A binder for this site on DNA topoisomerase 1 (topA) from Thermoplasma acidophilum faced a mixed chemical problem. Arginines and an aspartate lay among aromatic and aliphatic side chains, spread over helices, strands and glycine-containing loops. Covering such a surface meant burying its nonpolar parts while replacing the water around its charges and exposed backbone.

Target sequence: FRIIIAEKADAGRRIAYFLSGGQVKSHRAKGTSYLEFEYNGSKTYLIPLSGHIVEADFESGYSDWNKIDLSDLIDARIVKNIKNKVAYQTLQAFRGKVEEIVIATDYDREGELIGVEALDIIKEGKEEIRRAKFSAL

Starting antibody Fv: VH: EVQLVQSGAEVKKPGATVKISCKVSGYTFTDYYIHWVQQAPGKGLEWMGQVDPYSGETRYNQKFKDKATITADKSTDTAYMELSSLRSEDTAVYFCAREPFLRGYFDSWGQGTLVTVSS VL: DIQMTQSPSSVSASVGDRVTITCKASEDIYHFVAWYQQKPGKAPKLLIYAASSLQSGVPSRFSGSGSGTDFTLTISSLQPEDFATYYCQQSLDHTFGGGTKVEIK

Modelled complex:
Amino acid sequence: FRIIIAEKADAGRRIAYFLSGGQVKSHRAKGTSYLEFEYNGSKTYLIPLSGHIVEADFESGYSDWNKIDLSDLIDARIVKNIKNKVAYQTLQAFRGKVEEIVIATDYDREGELIGVEALDIIKEGKEEIRRAKFSAL
Amino acid sequence: EVQLVQSGAEVKKPGATVKISCKVSGYTFTDYYIHWVQQAPGKGLEWMGQVDPYSGETRYNQKFKDKATITADKSTDTAYMELSSLRSEDTAVYFCAREPFLRGYFDSWGQGTLVTVSS
Amino acid sequence: DIQMTQSPSSVSASVGDRVTITCKASEDIYHFVAWYQQKPGKAPKLLIYAASSLQSGVPSRFSGSGSGTDFTLTISSLQPEDFATYYCQQSLDHTFGGGTKVEIK
């Protein structure tokens, strides 16, 4: 099946309705949010993201600013922390199960970064990856 | 039983501010968008804006973006709309309504709140 | 913005009449039309969603049809409680039609 990553819920809804001709199931419960429809004979899930999924942080042991010498921060290893646990878990559940991933986030620096974050969570390397622009929606 | 119960009628002077509440019950507040709709006396319905009570994210009709501020309080299952710098043309009934997540239609409405701005 | 042109603005009808109300969208909105009934002093009530789906509890004499840009609400046999104002709504960005008042002839 296909996954479409959208940056905002309203934009994601318009994409889903445009592609499906209006036959969309919307799902929201316990923080999980996605749209389900058929497009070109394939089951398609659209996952609306609301900003970044992860953020850069320091390794455990460097996160207590009261105890850290600033010179130690130069040597600290940078890790990714999950900022949006629901989005992360949703994308992780699809990992390795998708044939096609479409990145439909905004065409700007933030949208590209959000798209890369989603890809890093969901892809295993065999998926067909597309970048789409829905500017007329 | 799904209910959206709005605060009572208000009479305000020009330049004042009013805050209308919409308390919901009978469903999970964060599963539905809340919308606000204006109906001026003898006129039709006009959409003003929305809030997603789950995230707090809002969207406004451009006409009302400098007039209305829409919020949601998850702890009390209550949405609010504040109208600022009131003018006589803001005299209307204001409705809250809920939208099943991204379905676009409003399946339940509040009873409406009359705001009268007398000059 | 998507414009919704609703017609007629009013209709006089008798109990038992078939009443047809139309809405035209300025662009393709697929099936994203809802129809509401509003009685004086009351909130609107959802009748039809997704152009043709009947809301739970709404009498079967109400039906909706259309897709794309042209949409119709039909009341097959008007009842005394159906005298009200009816609104269409495009449910993508929430533009309402101007309303149709159905009055006793």

All structures and binding effects described here were computed, and none was measured. Numbering is sequential along each chain rather than by an antibody scheme. Binder residues are marked VH or VL, and unmarked residues belong to the target.

## Mutant 1: VH Arg103His

VH Arg103His, in CDR-H3, was predicted to weaken binding relative to the starting design. It replaced a long, positive side chain with a shorter, mostly neutral ring. Neither design could be placed reliably on the target, so no contact explained the result. The arginine stayed.

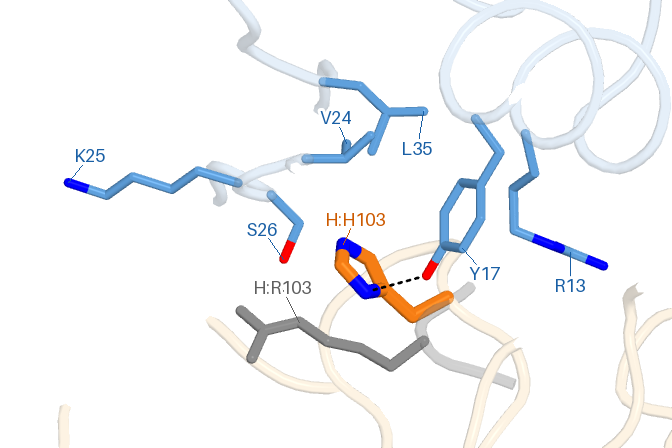
VH Arg103His is shown with the old side chain in gray, the new one in orange and target residues, including Arg13, Tyr17 and Ser26, in blue. Only one of the repeated predictions is pictured each time, with dashes for its possible hydrogen bonds; only those that persist from model to model count as bonds in the text.

## Mutant 2: VH Arg103Gln

VH Arg103Gln was predicted to be harmful as well. Glutamine could still form hydrogen bonds but lacked arginine's charge and reach. With the pose again uncertain, a need for those properties was only an inference from the two substitutions. The starting design remained the best so far.

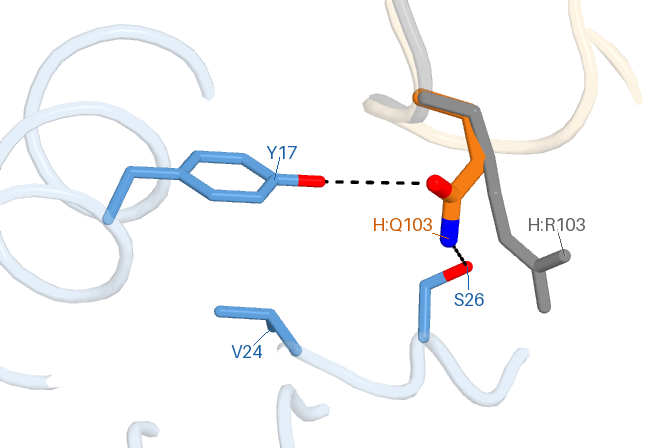
VH Arg103Gln is shown with target Tyr17, Val24 and Ser26.

## Mutant 3: VL His94Trp

The CDR-L3 mutation VL His94Trp was predicted to weaken binding and was dropped. The larger ring offered more nonpolar surface, but the complex remained too uncertain to show what it touched.

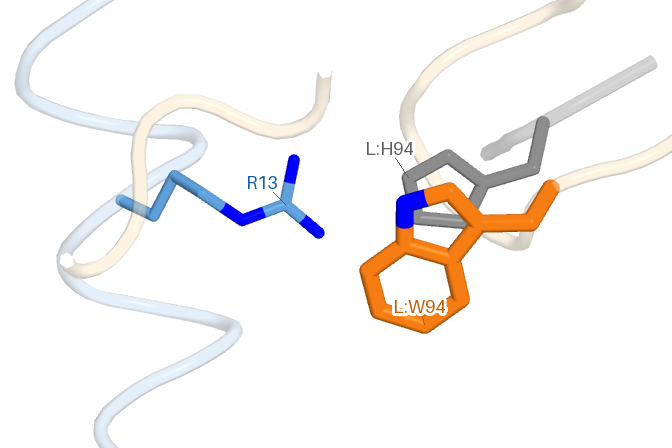
VL His94Trp is shown with target Arg13.

## Mutant 4: VL His94Tyr

VL His94Tyr was predicted to strengthen binding and gave the best design so far. The Fv now took a credible pose, in which VL Tyr94 formed a hydrogen bond to Arg13 on a target helix. The tyrosine hydroxyl probably supplied an acceptor at a distance that histidine could not reach, something tryptophan's ring could not offer either.

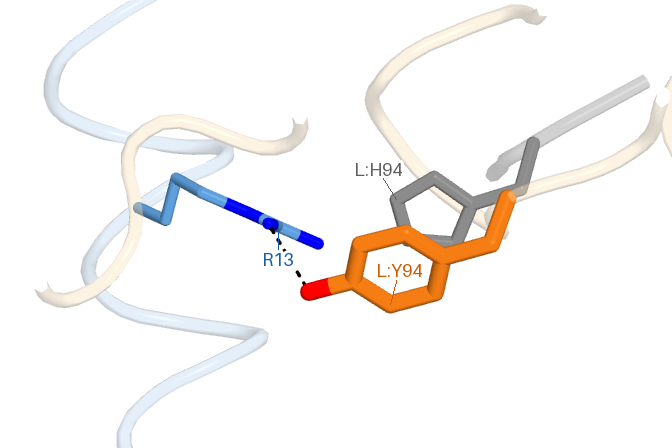
VL His94Tyr is shown with target Arg13.

## Mutant 5: VH Phe101Thr + VL Asp93Glu

Against mutant 4, VH Phe101Thr + VL Asp93Glu was predicted to be very harmful. In CDR-H3, VH Phe101 had rested against the strand residues Arg28 and Ser33 and made a backbone hydrogen bond to Ser26. In CDR-L3, VL Asp93 had formed a salt bridge with Arg14.

The mutant had no dependable pose. Threonine removed the aromatic surface, while glutamate kept the charge but moved it outward. Either could have caused the loss, and neither was kept.

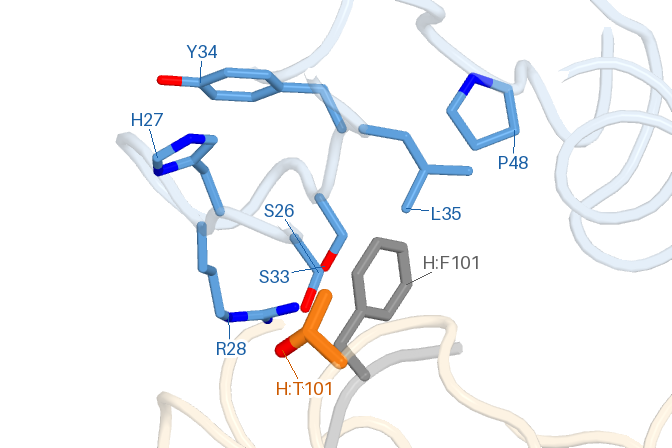
VH Phe101Thr is shown with target residues including Ser26, Arg28 and Ser33.

## Mutant 6: VH Glu57Leu + VL Tyr30Trp

VH Glu57Leu + VL Tyr30Trp was predicted to weaken binding greatly and was discarded. VH Glu57, in CDR-H2, had made a hydrogen bond to Ser50 that a leucine side chain could not reproduce. VL Tyr30, in CDR-L1, had only grazed Phe18, and tryptophan added bulk there. The new placement was unreliable, and the two effects could not be separated.

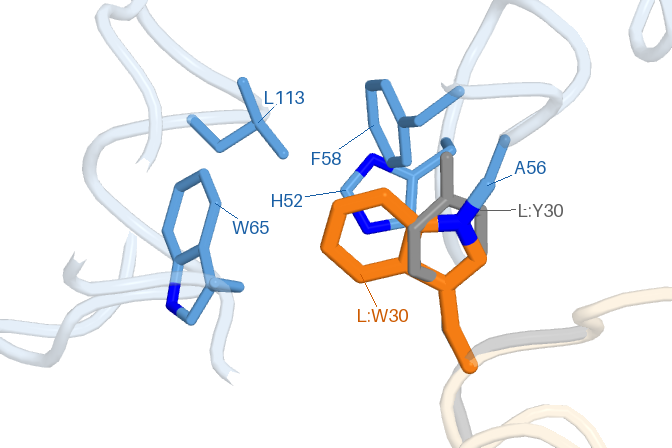
VL Tyr30Trp is shown with the old binder laid onto the new pose, alongside target residues including His52, Phe58 and Trp65.

## Mutant 7: VH Phe101Tyr + VL Leu92Trp

The pair VH Phe101Tyr + VL Leu92Trp was predicted to be harmful. The first mutation added a hydroxyl to the ring that had lain against Arg28 and Ser33. The second enlarged a CDR-L3 residue that had contacted Arg14 and Tyr17 and made a backbone hydrogen bond to Arg13. Either addition might have fitted poorly, but no trustworthy pose emerged to show how. Mutant 4 remained the best design so far.

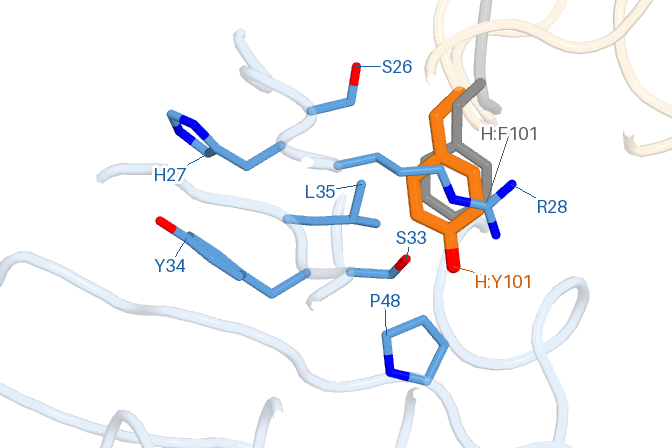
VH Phe101Tyr is shown with target residues including Arg28, Ser33 and Tyr34.

## Mutant 8: VH Gln50Arg + VH Phe101Trp + VL His31Asn

VH Gln50Arg + VH Phe101Trp + VL His31Asn was predicted to be helpful, and all three mutations were carried forward. In CDR-H2, VH Gln50 had made no lasting contact, whereas VH Arg50 formed a salt bridge with Asp10, although it also brought positive charge near Arg13. VH Trp101 kept the backbone hydrogen bond to Ser26 and extended its packing beyond Arg28 and Ser33 to Ser26, His27, Tyr34 and Pro48.

In CDR-L1, VL His31 had lain against Gly22 and hydrogen-bonded to its backbone. VL Asn31 only brushed Gly22 and Gln23, while VL Tyr30 gained contact with Gly22. The salt bridge and broader ring plausibly outweighed the lost bond, but no single mutation could be credited.

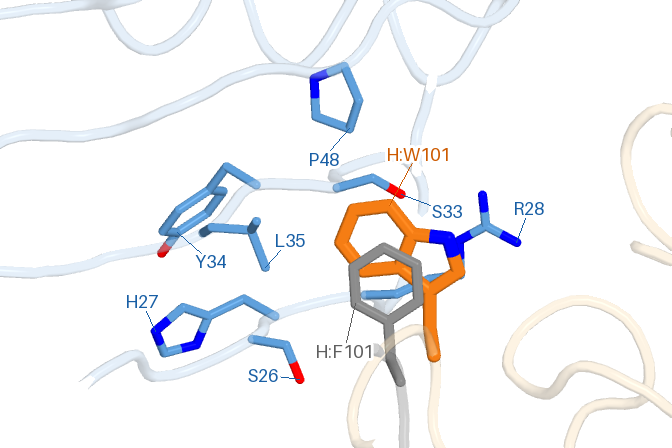
VH Phe101Trp is shown with target residues including Ser26, His27, Arg28, Tyr34 and Pro48.

## Mutant 9: VH Arg50Gln + VH Trp101Met + VL Asn31His

Compared with mutant 8, VH Arg50Gln + VH Trp101Met + VL Asn31His was predicted to weaken binding sharply and was not kept. It removed the arginine paired with Asp10, restored histidine at the position beside Gly22, and exchanged the broad ring on the strands for a flexible chain. Lost charge pairing and packing were likely causes, though the mutant's pose was too doubtful to confirm them.

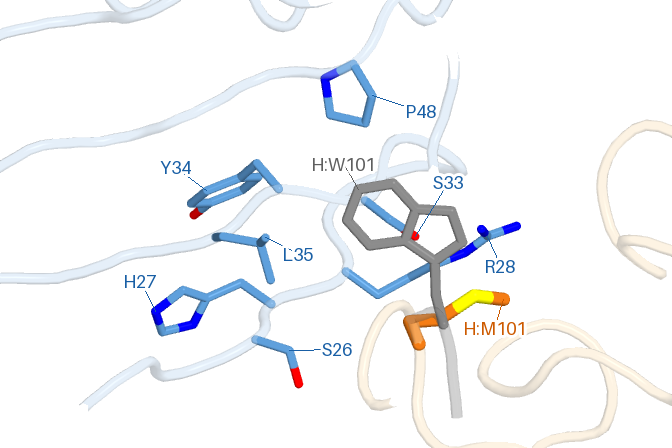
VH Trp101Met is shown with target residues including Ser26, Arg28, Tyr34 and Pro48.

## Mutant 10: VH Asp31Asn + VH Arg50Gln + VL Asn31His

VH Asp31Asn + VH Arg50Gln + VL Asn31His was predicted to be very harmful, leaving mutant 8 the best design so far. Besides repeating two reversions, it neutralized a CDR-H1 aspartate that had lightly touched Arg28, Ala29 and Lys30. The pose became uncertain even with VH Trp101 present, so that ring was not sufficient here. Weaker attraction to Asp10, or to Arg28 and Lys30, was a possible explanation.

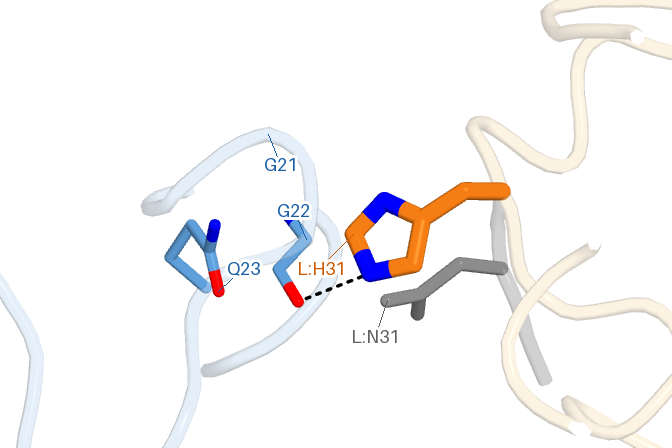
VL Asn31His is shown with target Gly21, Gly22 and Gln23.

## Mutant 11: VL Phe32Tyr + VL Leu92Tyr

Together, VL Phe32Tyr + VL Leu92Tyr were predicted to strengthen binding, and this became the best design so far. In CDR-L1, VL Phe32 had contacted Tyr17 and Gly22. VL Tyr32 stayed against Tyr17, and both packed against Arg13 and hydrogen-bonded to it. VL Tyr92 retained the leucine's backbone hydrogen bond to Arg13 and its contact with Tyr17, while also covering Arg13 and Arg14.

Nearby, VL Glu27 replaced VL Asp93 as the salt-bridge partner of Arg14. VH Leu102 lost its backbone hydrogen bond to Arg13, and VL Tyr30 left Gly22. The tyrosines may have suited this helix by combining flat surfaces for its arginines with a polar tip, but their separate contributions were unknown.

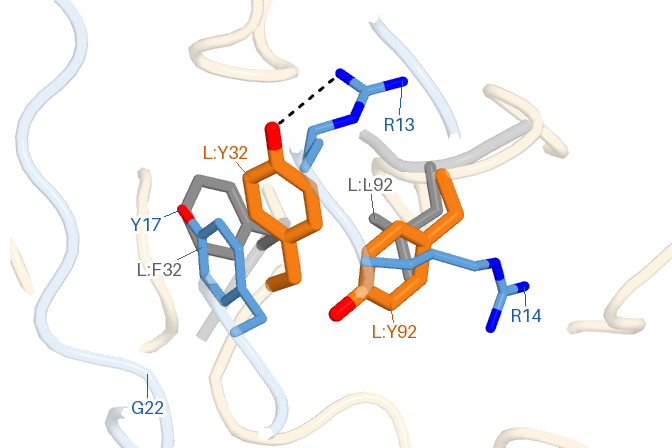
VL Phe32Tyr + VL Leu92Tyr is shown with target Arg13, Arg14, Tyr17 and Gly22.

## Mutant 12: VH Tyr54Asp + VH Trp101His

VH Tyr54Asp + VH Trp101His was predicted to be strongly harmful and was rejected. VH Tyr54, in CDR-H2, had covered the loop residues Lys30 and Gly31, while VH Trp101 had spanned Ser26, Arg28, Ser33, Tyr34, Leu35 and Pro48. Both replacements were smaller and more polar, suggesting lost packing, but there was no reliable pose in which to check this.

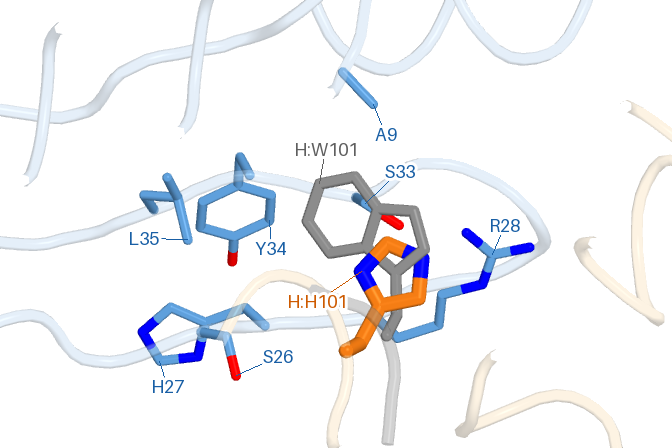
VH Trp101His is shown with target residues including Ser26, Arg28, Tyr34 and Leu35.

## Mutant 13: VH Trp101Leu

On its own, VH Trp101Leu was predicted to weaken binding greatly, so the tryptophan stayed. This mutant isolated the position, and the Fv could no longer be placed with confidence. Hydrophobicity alone appeared insufficient: a short, branched side chain probably could not span the surface from Ser26 to Pro48 as the flat indole had.

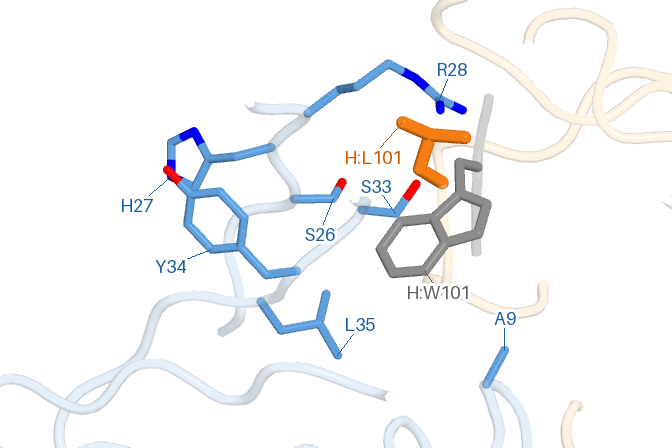
VH Trp101Leu is shown with target residues including Ser26, Arg28, Ser33 and Leu35.

## Mutant 14: VL Tyr32Phe + VL Tyr94Trp

VL Tyr32Phe + VL Tyr94Trp was predicted to be very harmful and was not retained. Both tyrosines had hydrogen-bonded to Arg13. VL Phe32 instead lay against Arg14 and Tyr17, and VL Trp94 scarcely reached Arg13.

Elsewhere, VH Thr30 and VH Asp31 lost their hydrogen bonds to Arg28 and Lys30, respectively. VH Tyr54 gained contact with Val86, VH Arg103 gained hydrogen bonds to Tyr17, and VH Arg50 no longer sat close to Arg13, but these changes did not compensate. The missing hydroxyls were a likely cause, although neither was removed alone.

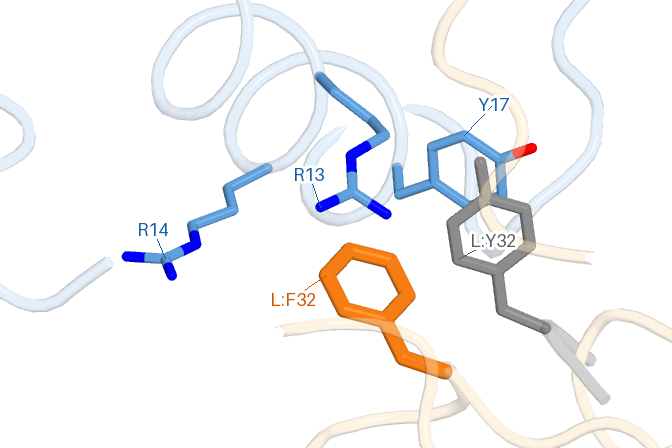
VL Tyr32Phe is shown with target Arg13, Arg14 and Tyr17.

## The resulting design

Mutant 11 was the best design overall and was predicted to bind far better than the start, with moderate confidence in its modelled interface. It carried VH Gln50Arg + VH Phe101Trp + VL His31Asn + VL Phe32Tyr + VL Leu92Tyr + VL His94Tyr.

Final sequence: VH: EVQLVQSGAEVKKPGATVKISCKVSGYTFTDYYIHWVQQAPGKGLEWMGRVDPYSGETRYNQKFKDKATITADKSTDTAYMELSSLRSEDTAVYFCAREPWLRGYFDSWGQGTLVTVSS VL: DIQMTQSPSSVSASVGDRVTITCKASEDIYNYVAWYQQKPGKAPKLLIYAASSLQSGVPSRFSGSGSGTDFTLTISSLQPEDFATYYCQQSYDYTFGGGTKVEIK

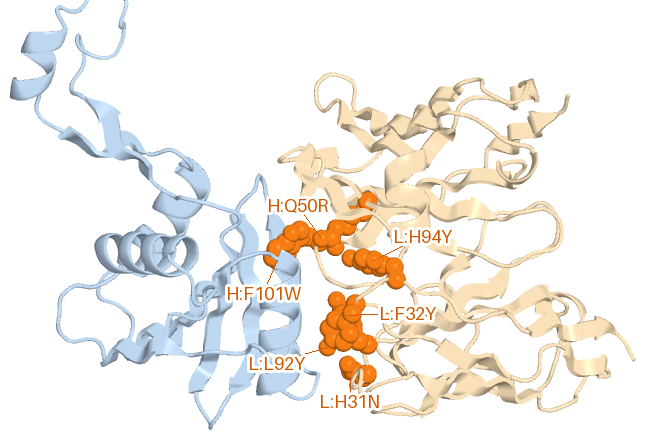
The whole final complex is shown with the target in pale blue, the binder in pale orange and the side chains that differ from the start as orange spheres.

## What the predictions favored

On the helical part of the site, the predictions favored surrounding Arg13 with aromatic rings and hydrogen-bond partners. Tyrosines at VL 32, 92 and 94 filled that role, with the first two also covering Tyr17, while VH Leu102 lay against Ala9, Arg13 and Leu35. On the strands they favored a broad aromatic side chain, tryptophan, at VH 101. They also preferred arginine at VH 103, which hydrogen-bonded to Ser26 in the final model.

Complementary charges completed the interface. VH Arg50 and VH Arg59 paired with Asp10, despite their closeness to Arg13, while VH Glu99 met Arg13, VL Glu27 met Arg14 and VH Asp52 met Arg28. None of these pairs was tested in isolation.

Single mutations argued against leucine at VH 101, histidine or glutamine at VH 103, and tryptophan at VL 94. Combined mutations suggested, less directly, avoiding the loss of the hydroxyls around Arg13, the positive charge at VH 50 or the ring at VH 54.